# Antibody recognition of a Rhodobacterales succinate dehydrogenase

A surface that mixes aliphatic side chains with charged groups and exposed backbone poses a chemical problem: a binder must cover the nonpolar parts while leaving the polar ones satisfied. The helices and loops of this site on succinate dehydrogenase from Rhodobacterales present that problem to an antibody Fv.

Target sequence: MTKLAAFLLLALAACTPASRDDLTRAAAKTAIRPILADKLPGVPVEPAIDCVIDNANSNELLSLAADSVTGPTASTRQIVTTIVSRTGTIQCLATRGLPALLR

Starting Fv: VH: QVQLVQSGAEVKKPGASVKVSCKASGYTFLMSKVEWVRQAPRQGLEWMGEIRNLNGYTRLNQKFKDRVTMTRDTSTSTVYMELSSLRSEDTAVYYCARSHVFGTEQYWGQGTLVTVSS VL: DIVMTQTPLSLSVTPGQPASISCRSSQSLYDSLGATNLYWYLHKPGQPPQLLIYEGSTRSSGVPDRFSGSGSGTDFTLKISRVEAEDVGVYYCMQTRQLPYTFGGGTKVEIK

The two are predicted to dock like this:
């Protein structure tokens, strides 16, 4: 664990539970944004991020948040792949990721 | 086991078009991409392009971009590659390959022979 | 276009012996996300191509551990620790760093 990752974990421990969840989710979004932009061309990136984050479990979110400090790694890509293979994530991406002009 | 089923062999004259289908059924069709690769007789493999099944987004080899069209039909889980203005050099076996857009496991069709002759 | 140069063009290997195939790209295959955009394929006679190695060194599911990929930047190697009869075919490297994606010229592996 890098000094920057340890600092992030210590900052989370100093906040309220709700604030820690918000910081964890924000950090996780930062880590996955470039991966989703690369892998889902033509899909609005912000809805795609929400789909992934909303279908991640707590351990996955913490791991992704730690990766936001050091940048994406092979582990980051594997965690995202696991989440996007879930039925809930696929359904979310199919409804939120389609261009609005088809409505 | 998921299997890709391609349409049958075709014989065409120069200047015609061919449309090859690839049924890529199974769960996760929407999160899949399909790539097209061809091999001319006694030649290596050549990448033609890919389509993302979620939204139909394509990346095409510039060599073919004026002559190749890739589409998908989500209701039948089928992807199509159409090559127009055929030349004798387009004689080849055309393969489709499906993978998850984030993964790298691939499933391949058995190939479709397209013969272009006068 | 990125040119992929494979050597050798063919190999004749005694069963159980190692084999090594080289692939060189005209440009670096690293991207800004830390991925190595290199793949290895095997095209066996009478079958469609199959993916062996992705991201330079990771075996695809179901690929035996006698296959290994290594290398960096522009120089890549596929090794088969002990060649078996089922490994006969043409091996291709492919880059996905830059459109159009391009294959190497192929390396034919056969059994002596």
């Amino acid at each position: 664990m890098t000094k920057l990752a340890a600092f992030l974990l210590l900052a989370l421990a100093a906040c309220t539970p709700a604030s820690r969840d918000d910081l964890t989710r924000a950090a996780a979004k930062t880590a996955i944004r470039p991966i989703l932009a690369d892998k889902l061309p033509g899909v609005p990136v912000e809805p795609a991020i929400d789909c992934v984050i909303d279908n991640a479990n707590s351990n996955e979110l913490l791991s992704l948040a730690a990766d936001s400090v050091t940048g994406p790694t092979a582990s980051t890509r594997q965690i995202v792949t696991t989440i996007v293979s879930r039925t809930g994530t696929i359904q979310c991406l199919a409804t939120r990721g389609l261009p609005a002009l088809l409505r | 086991q998921v299997q890709l089923v391609q349409s049958g062999a075709e014989v065409k004259k120069p200047g015609a078009s061919v449309k090859v289908s690839c049924k890529a059924s199974g769960y996760t069709f929407l999160m899949s991409k399909v790539e097209w690769v061809r091999q001319a007789p006694r030649q290596g493999l050549e990448w033609m392009g890919e389509i993302r099944n979620l939204n139909g987004y394509t990346r095409l080899n510039q060599k073919f971009k004026d002559r190749v069209t890739m589409t998908r039909d989500t209701s039948t889980s089928t992807v199509y590659m159409e090559l127009s203005s055929l030349r004798s050099e387009d004689t080849a076996v055309y393969y489709c390959a499906r993978s998850h857009v984030f993964g790298t496991e691939q499933y391949w069709g058995q190939g479709t022979l397209v013969t272009v002759s006068s | 276009d990125i040119v992929m140069t494979q050597t050798p063009l063919s190999l004749s290997v005694t069963p159980g012996q190692p084999a090594s195939i080289s692939c060189r790209s005209s440009q670096s295959l690293y991207d800004s996300l830390g991925a190595t955009n290199l793949y290895w394929y095997l095209h066996k006679p009478g079958q469609p191509p199959q993916l062996l190695i992705y991201e330079g060194s990771t075996r695809s599911s179901g690929v035996p551990d006698r296959f290994s990929g290594s290398g960096s930047g522009t120089d890549f190697t596929l090794k088969i620790s002990r060649v078996e009869a089922e490994d006969v075919g043409v091996y291709y490297c492919m880059q996905t760093r830059q459109l159009p994606y391009t294959f190497g010229g192929g390396t034919k592996v056969e059994i002596k």

The structures and binding outcomes here are computed predictions, with no experimental measurements behind them. HC and LC mark the antibody's heavy and light chains, and numbering runs sequentially along each chain. Every candidate is made from the running best, initially the starting Fv, and compared with it.

(1) Here HC L30M is examined. Predicted binding is essentially unaffected by it. In CDR-H1, leucine grazes target A94, whereas methionine grazes target I90. One marginal nonpolar contact replaces another, and the change is not kept.

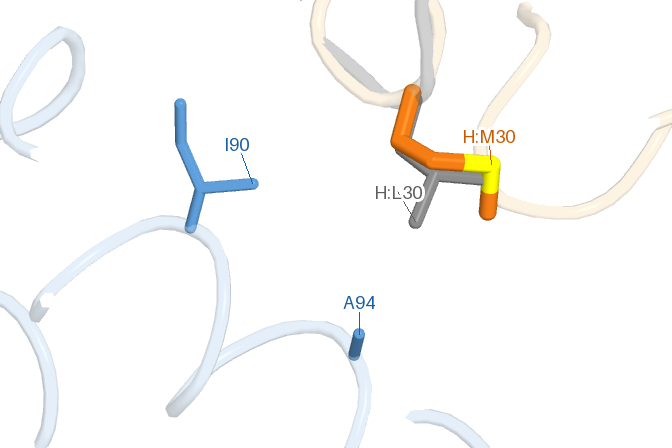
HC L30M beside target I90 and A94, with the old side chain gray, the new one orange and target residues blue. These views use one predicted model apiece and draw its polar contacts as dashes; only those that persist from model to model count as bonds in the text.

(2) The modelled interface after HC V101Q is plausibly as stable as before. Valine in CDR-H3 only brushes target K39 and L40. The longer glutamine rests against L40, and HC R59 gains contact with target P41. The added packing brings no evident benefit, so valine stays.

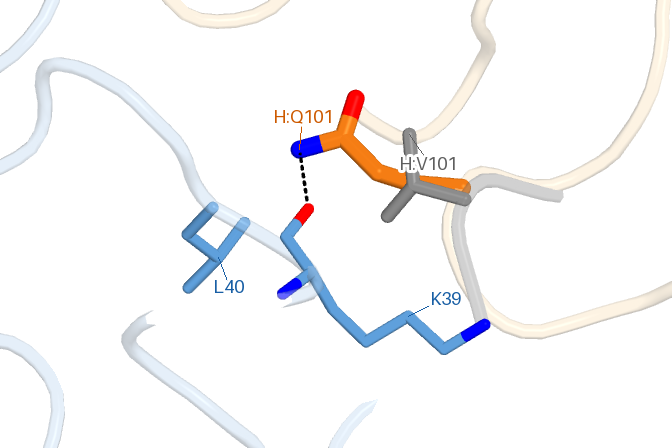
HC V101Q with target K39 and L40.

(3) Mutant HC T28I + V101E shows diminished predicted binding. The original threonine, in CDR-H1, lightly touches target I90, and the valine lies at the edge of target K39 and L40. The candidate cannot be placed reliably on the target, so contacts cannot explain the loss or assign it to either change. Neither is kept.

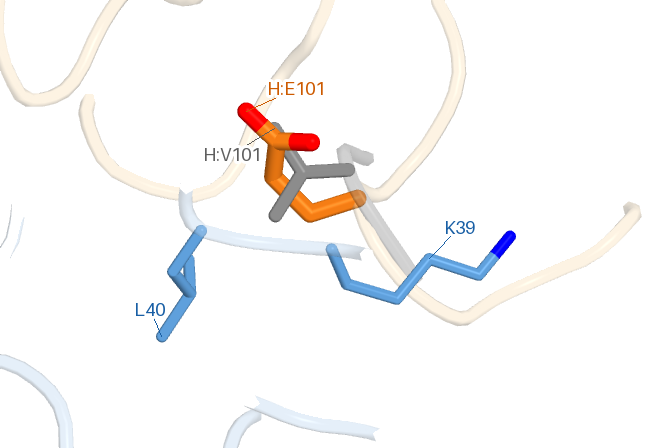
HC V101E with target K39 and L40.

(4) Here HC M31L + V101L is examined. Computed binding is about the same. In CDR-H1, methionine lies against target I90 and L93, while its replacement keeps only I90. HC L101 skims target K39 and L40 as valine does. These exchanges preserve nonpolar character and appear tolerated, but the running best stands.

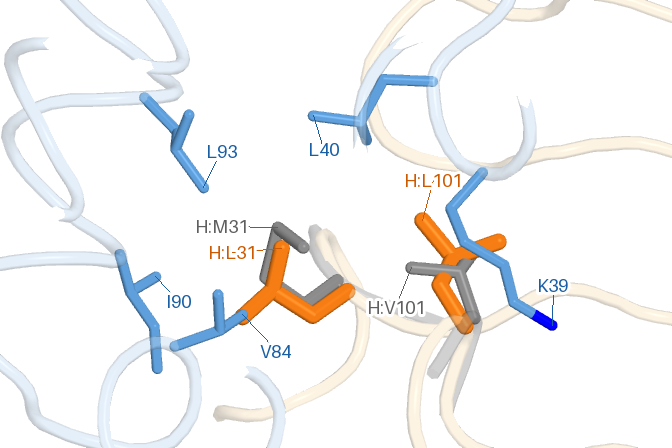
HC M31L + V101L with target K39, L40, V84, I90 and L93.

(5) The interface after HC M31L alone is predicted to be about as stable as before. Leucine now reaches both target I90 and L93, as methionine does, suggesting that either hydrophobic side chain can serve this patch. Methionine is retained.

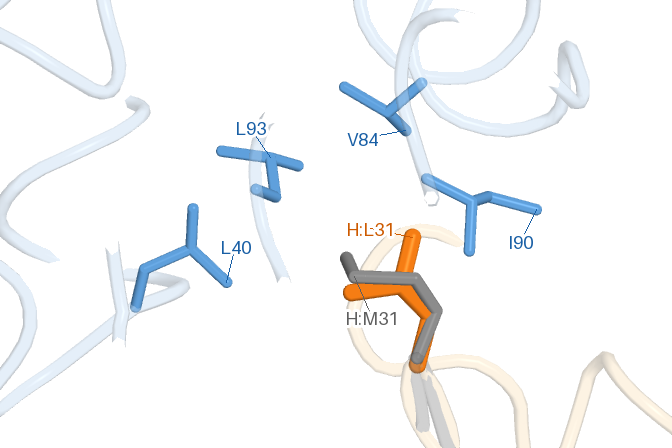
HC M31L with target L40, V84, I90 and L93.

(6) Mutant HC V101A shows greatly enhanced predicted binding. Alanine keeps a glancing contact with target K39 and gives up that with L40, while HC M31 loses target L93. These contacts do not explain the gain. Possibly the small methyl group lets CDR-H3 settle better, favoring the neighboring HC F102, which sits among target I35, L36, K39, L40, V80, T81 and V84. This candidate becomes the running best.

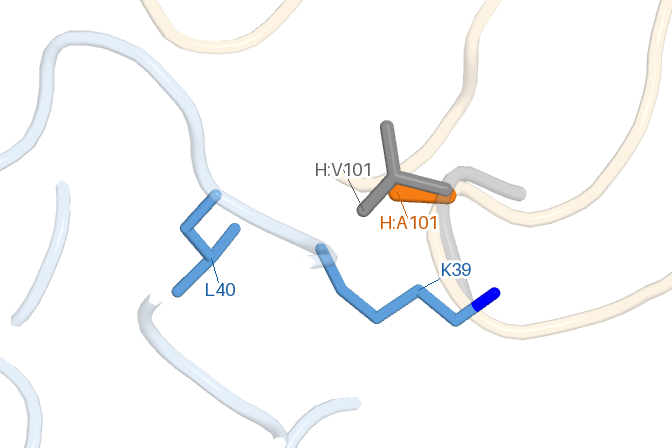
HC V101A with target K39 and L40.

(7) Here HC M31L + G103T is examined. Predicted binding is diminished by the pair. Leucine preserves the methionine's current contacts with target V84 and I90. In CDR-H3, glycine has no persistent partner and threonine just reaches target T81, but HC H100 loses its hydrogen bond to target S85 and HC F102 loses target I35. Since HC M31L is neutral earlier, disturbance of the loop by the branched threonine is the likelier cause, though it is not tested alone. Both changes are dropped.

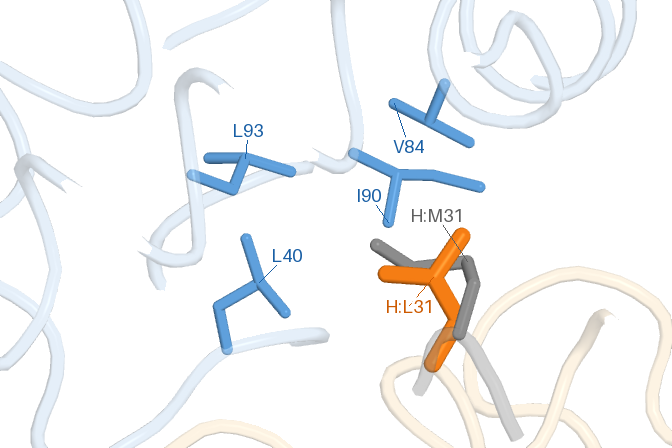
HC M31L with target L40, V84, I90 and L93.

(8) The modelled interface after HC M31L + R52Y is less stable. Leucine again holds target V84 and I90. In CDR-H2, arginine donates a hydrogen bond to the backbone of target K39 and lies against P41; tyrosine retains only the P41 contact. Losing that bond without compensation may account for the decline, and the running best is unchanged.

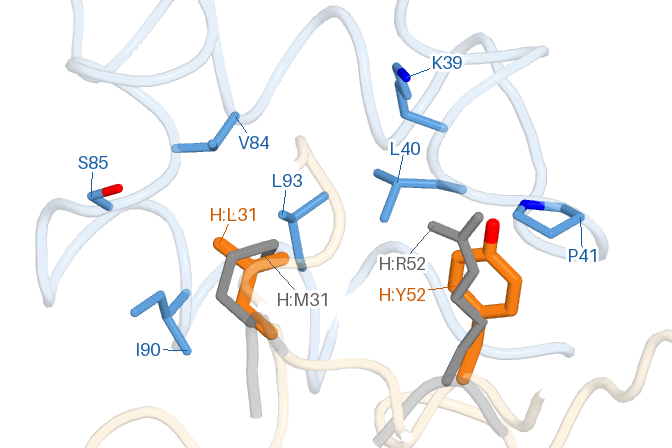
HC M31L + R52Y with target K39, L40, P41, V84, S85, I90 and L93.

(9) Mutant HC R52L + N53L shows enhanced predicted binding. HC L52 also forfeits the bond to target K39, but nestles against both L40 and P41. HC position 53 makes no lasting contact before or after. Elsewhere, HC F29 gains target S85 and I90, HC M31 gains target L40, and LC L33 loses target D38. Better burial of nonpolar surface plausibly outweighs the lost bond, although the two changes cannot be credited separately. Both enter the running best.

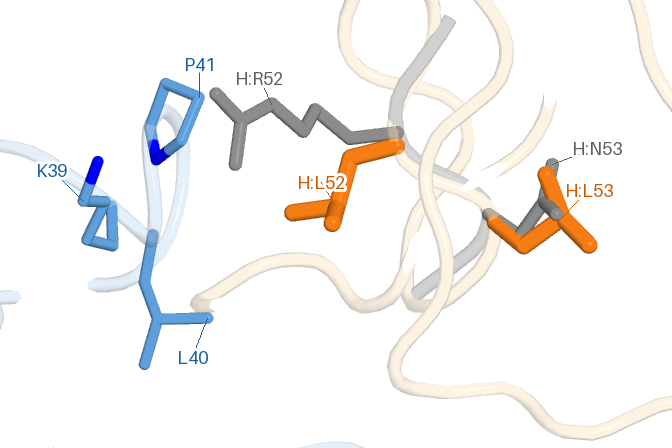
HC R52L + N53L with target K39, L40 and P41.

(10) Here HC L52Y + L54I is examined. Computed binding is sharply diminished. Tyrosine keeps target P41 but loses L40. At HC position 54, also in CDR-H2, leucine's packing against target L93 and A94 gives way to faint contacts with V43, L93, L98 and L101. HC F29 and L30 both lose target I90, and gains by HC M31 and LC L33 apparently fail to compensate. The pair is discarded.

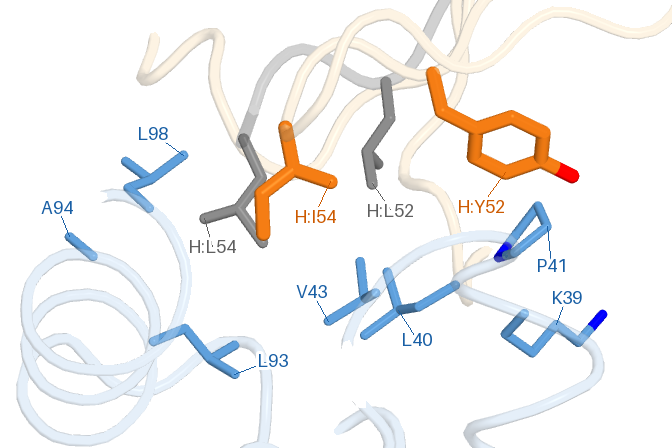
HC L52Y + L54I with target K39, L40, P41, V43, L93, A94 and L98.

(11) The interface after HC L52Y alone is predicted to be less stable. Contact with target P41 survives, that with L40 disappears, and HC F29 leaves target S85. The flat aromatic ring seems to fit this target loop less well than leucine, which is kept.

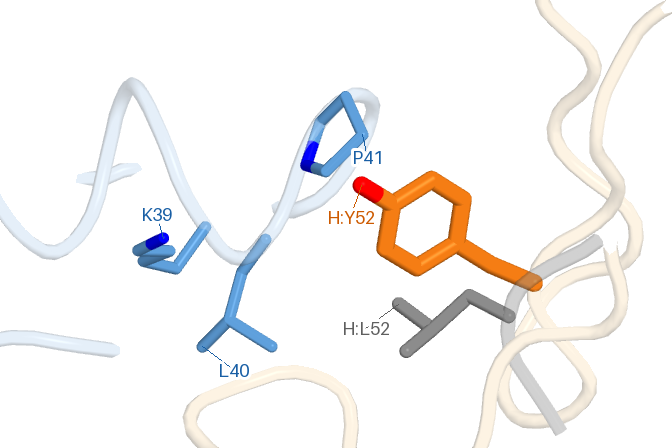
HC L52Y with target K39, L40 and P41.

(12) Mutant HC L54I shows diminished predicted binding. Where leucine sits against target L93 and A94, isoleucine merely brushes V43, L93 and L101, and HC L30 loses target I90. Because the side chains are isomers, shape is the probable cause: branching next to the backbone may hinder close approach to the helix. Each change in candidate 10 is thus unfavorable alone, and leucine stays.

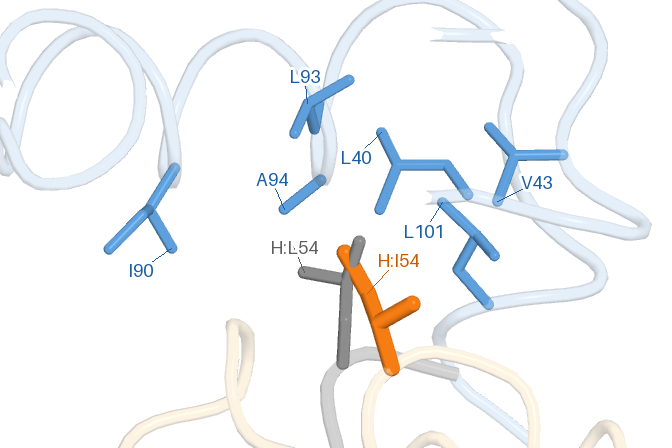
HC L54I with target L40, V43, I90, L93, A94 and L101.

(13) Here HC L52Y + Y57V is examined. Predicted binding is greatly diminished. HC Y52 again misses target L40. Farther along CDR-H2, HC Y57 spans target P41 and G42, whereas valine covers only P41. HC F29 and L30 also lose their packing. The decline exceeds that for HC L52Y alone, suggesting that a broad ring at HC position 57 suits the exposed backbone around the target glycine. Neither change is adopted.

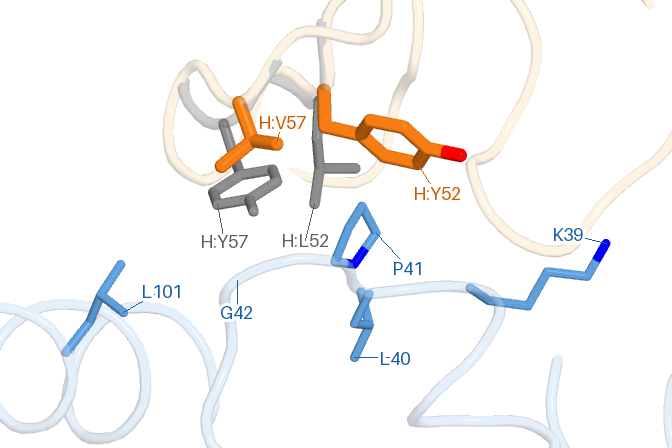
HC L52Y + Y57V with target K39, L40, P41, G42 and L101.

(14) The modelled interface after HC Y57V + A101P is far less stable. Valine again loses target G42, and proline presses against target L40 where alanine only grazes K39. The antibody shifts on the target, bringing LC A35 against target R77 while HC F29 and L30 lose their hold. Proline's constrained backbone may add to the cost of removing the aromatic ring, but their shares are unresolved. The running best stands.

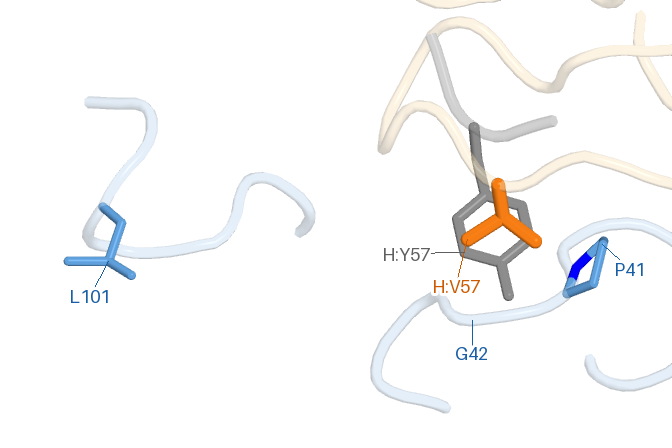
HC Y57V with target P41, G42 and L101.

(15) Mutant HC T58V shows preserved predicted binding. Neither of these similarly shaped residues steadily engages the target from this CDR-H2 position. LC L33 gains a backbone hydrogen bond to target R77, but that bond also appears in several poorer candidates and seems a weak guide to outcome. The change is not carried forward.

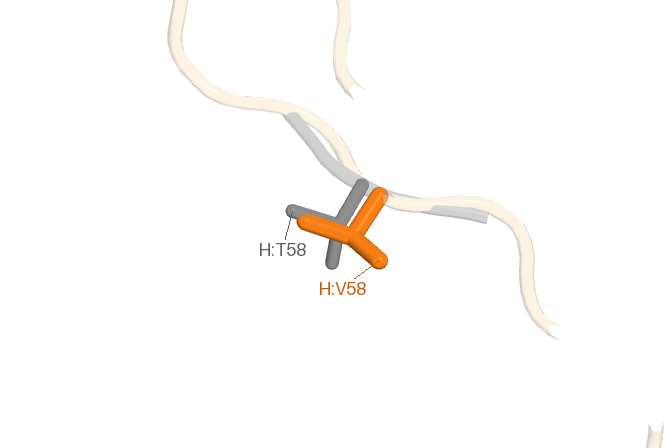
HC T58V, with no target residue near enough to be drawn.

(16) Here HC A101P + LC G34A is examined. Computed binding is strongly diminished. Proline, like alanine, only skims target K39. In CDR-L1, glycine has no steady contact, while the new alanine brushes target P72 and R77. HC L30 loses target I90, and HC L54 trades target A94 for L98. Both changes restrict backbone freedom, so either could disturb the fit, and neither is kept.

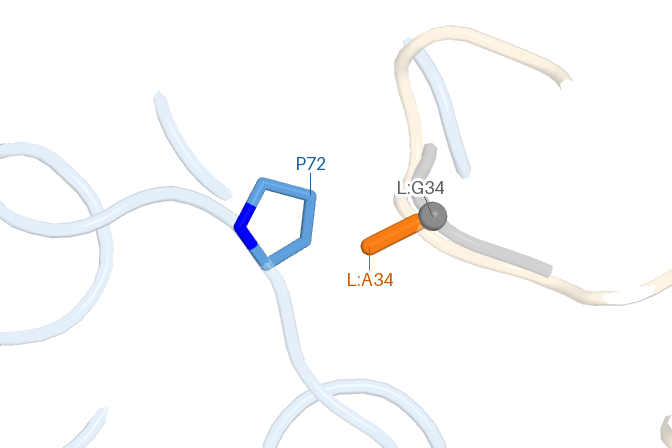
LC G34A with target P72.

The best design overall is candidate 9, which carries HC R52L + N53L + V101A. Its predicted binding is far better than that of the starting Fv, and its interface is modelled with moderate confidence.

Final Fv: VH: QVQLVQSGAEVKKPGASVKVSCKASGYTFLMSKVEWVRQAPRQGLEWMGEILLLNGYTRLNQKFKDRVTMTRDTSTSTVYMELSSLRSEDTAVYYCARSHAFGTEQYWGQGTLVTVSS VL: DIVMTQTPLSLSVTPGQPASISCRSSQSLYDSLGATNLYWYLHKPGQPPQLLIYEGSTRSSGVPDRFSGSGSGTDFTLKISRVEAEDVGVYYCMQTRQLPYTFGGGTKVEIK

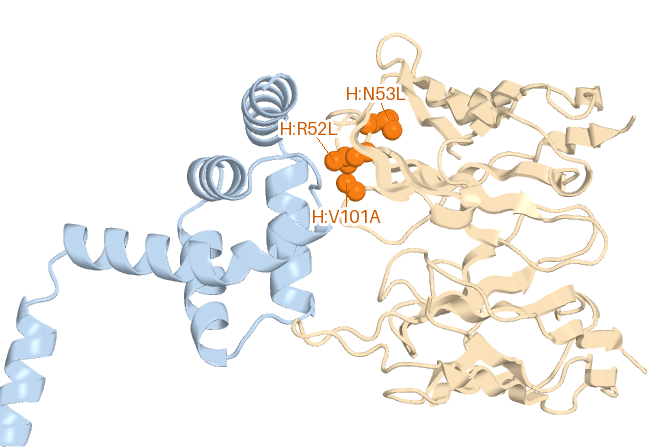
The final complex, with the target pale blue, the binder pale orange and the side chains of HC R52L + N53L + V101A as orange spheres.

For this target, the predictions favor closely fitted nonpolar side chains, supplied mostly by the heavy chain. Aromatic HC F102 lies between the target segments around L36 and V80, while hydrophobic HC F29, L30 and M31 gather around target I90. Leucine is preferred at HC position 52, against target L40 and P41, and at HC position 54, against target L93 and A94. The ring of HC Y57 covers target P41 and G42, and small alanine does best among the residues tried at HC position 101.

Polar contacts complete the modelled interface, though none is tested directly. HC N55 and R59 hydrogen-bond to the backbone of target P41 and D38 respectively, HC H100 bonds to target S85, and LC E55 forms a salt bridge with target R77.

The predictions disfavor tyrosine at HC position 52, isoleucine at HC position 54 and probably valine at HC position 57. On the evidence of paired changes only, they also argue against proline or glutamate at HC position 101 and against enlarging HC G103 or LC G34. Side-chain shape and loop geometry appear to matter more here than simply adding contacts.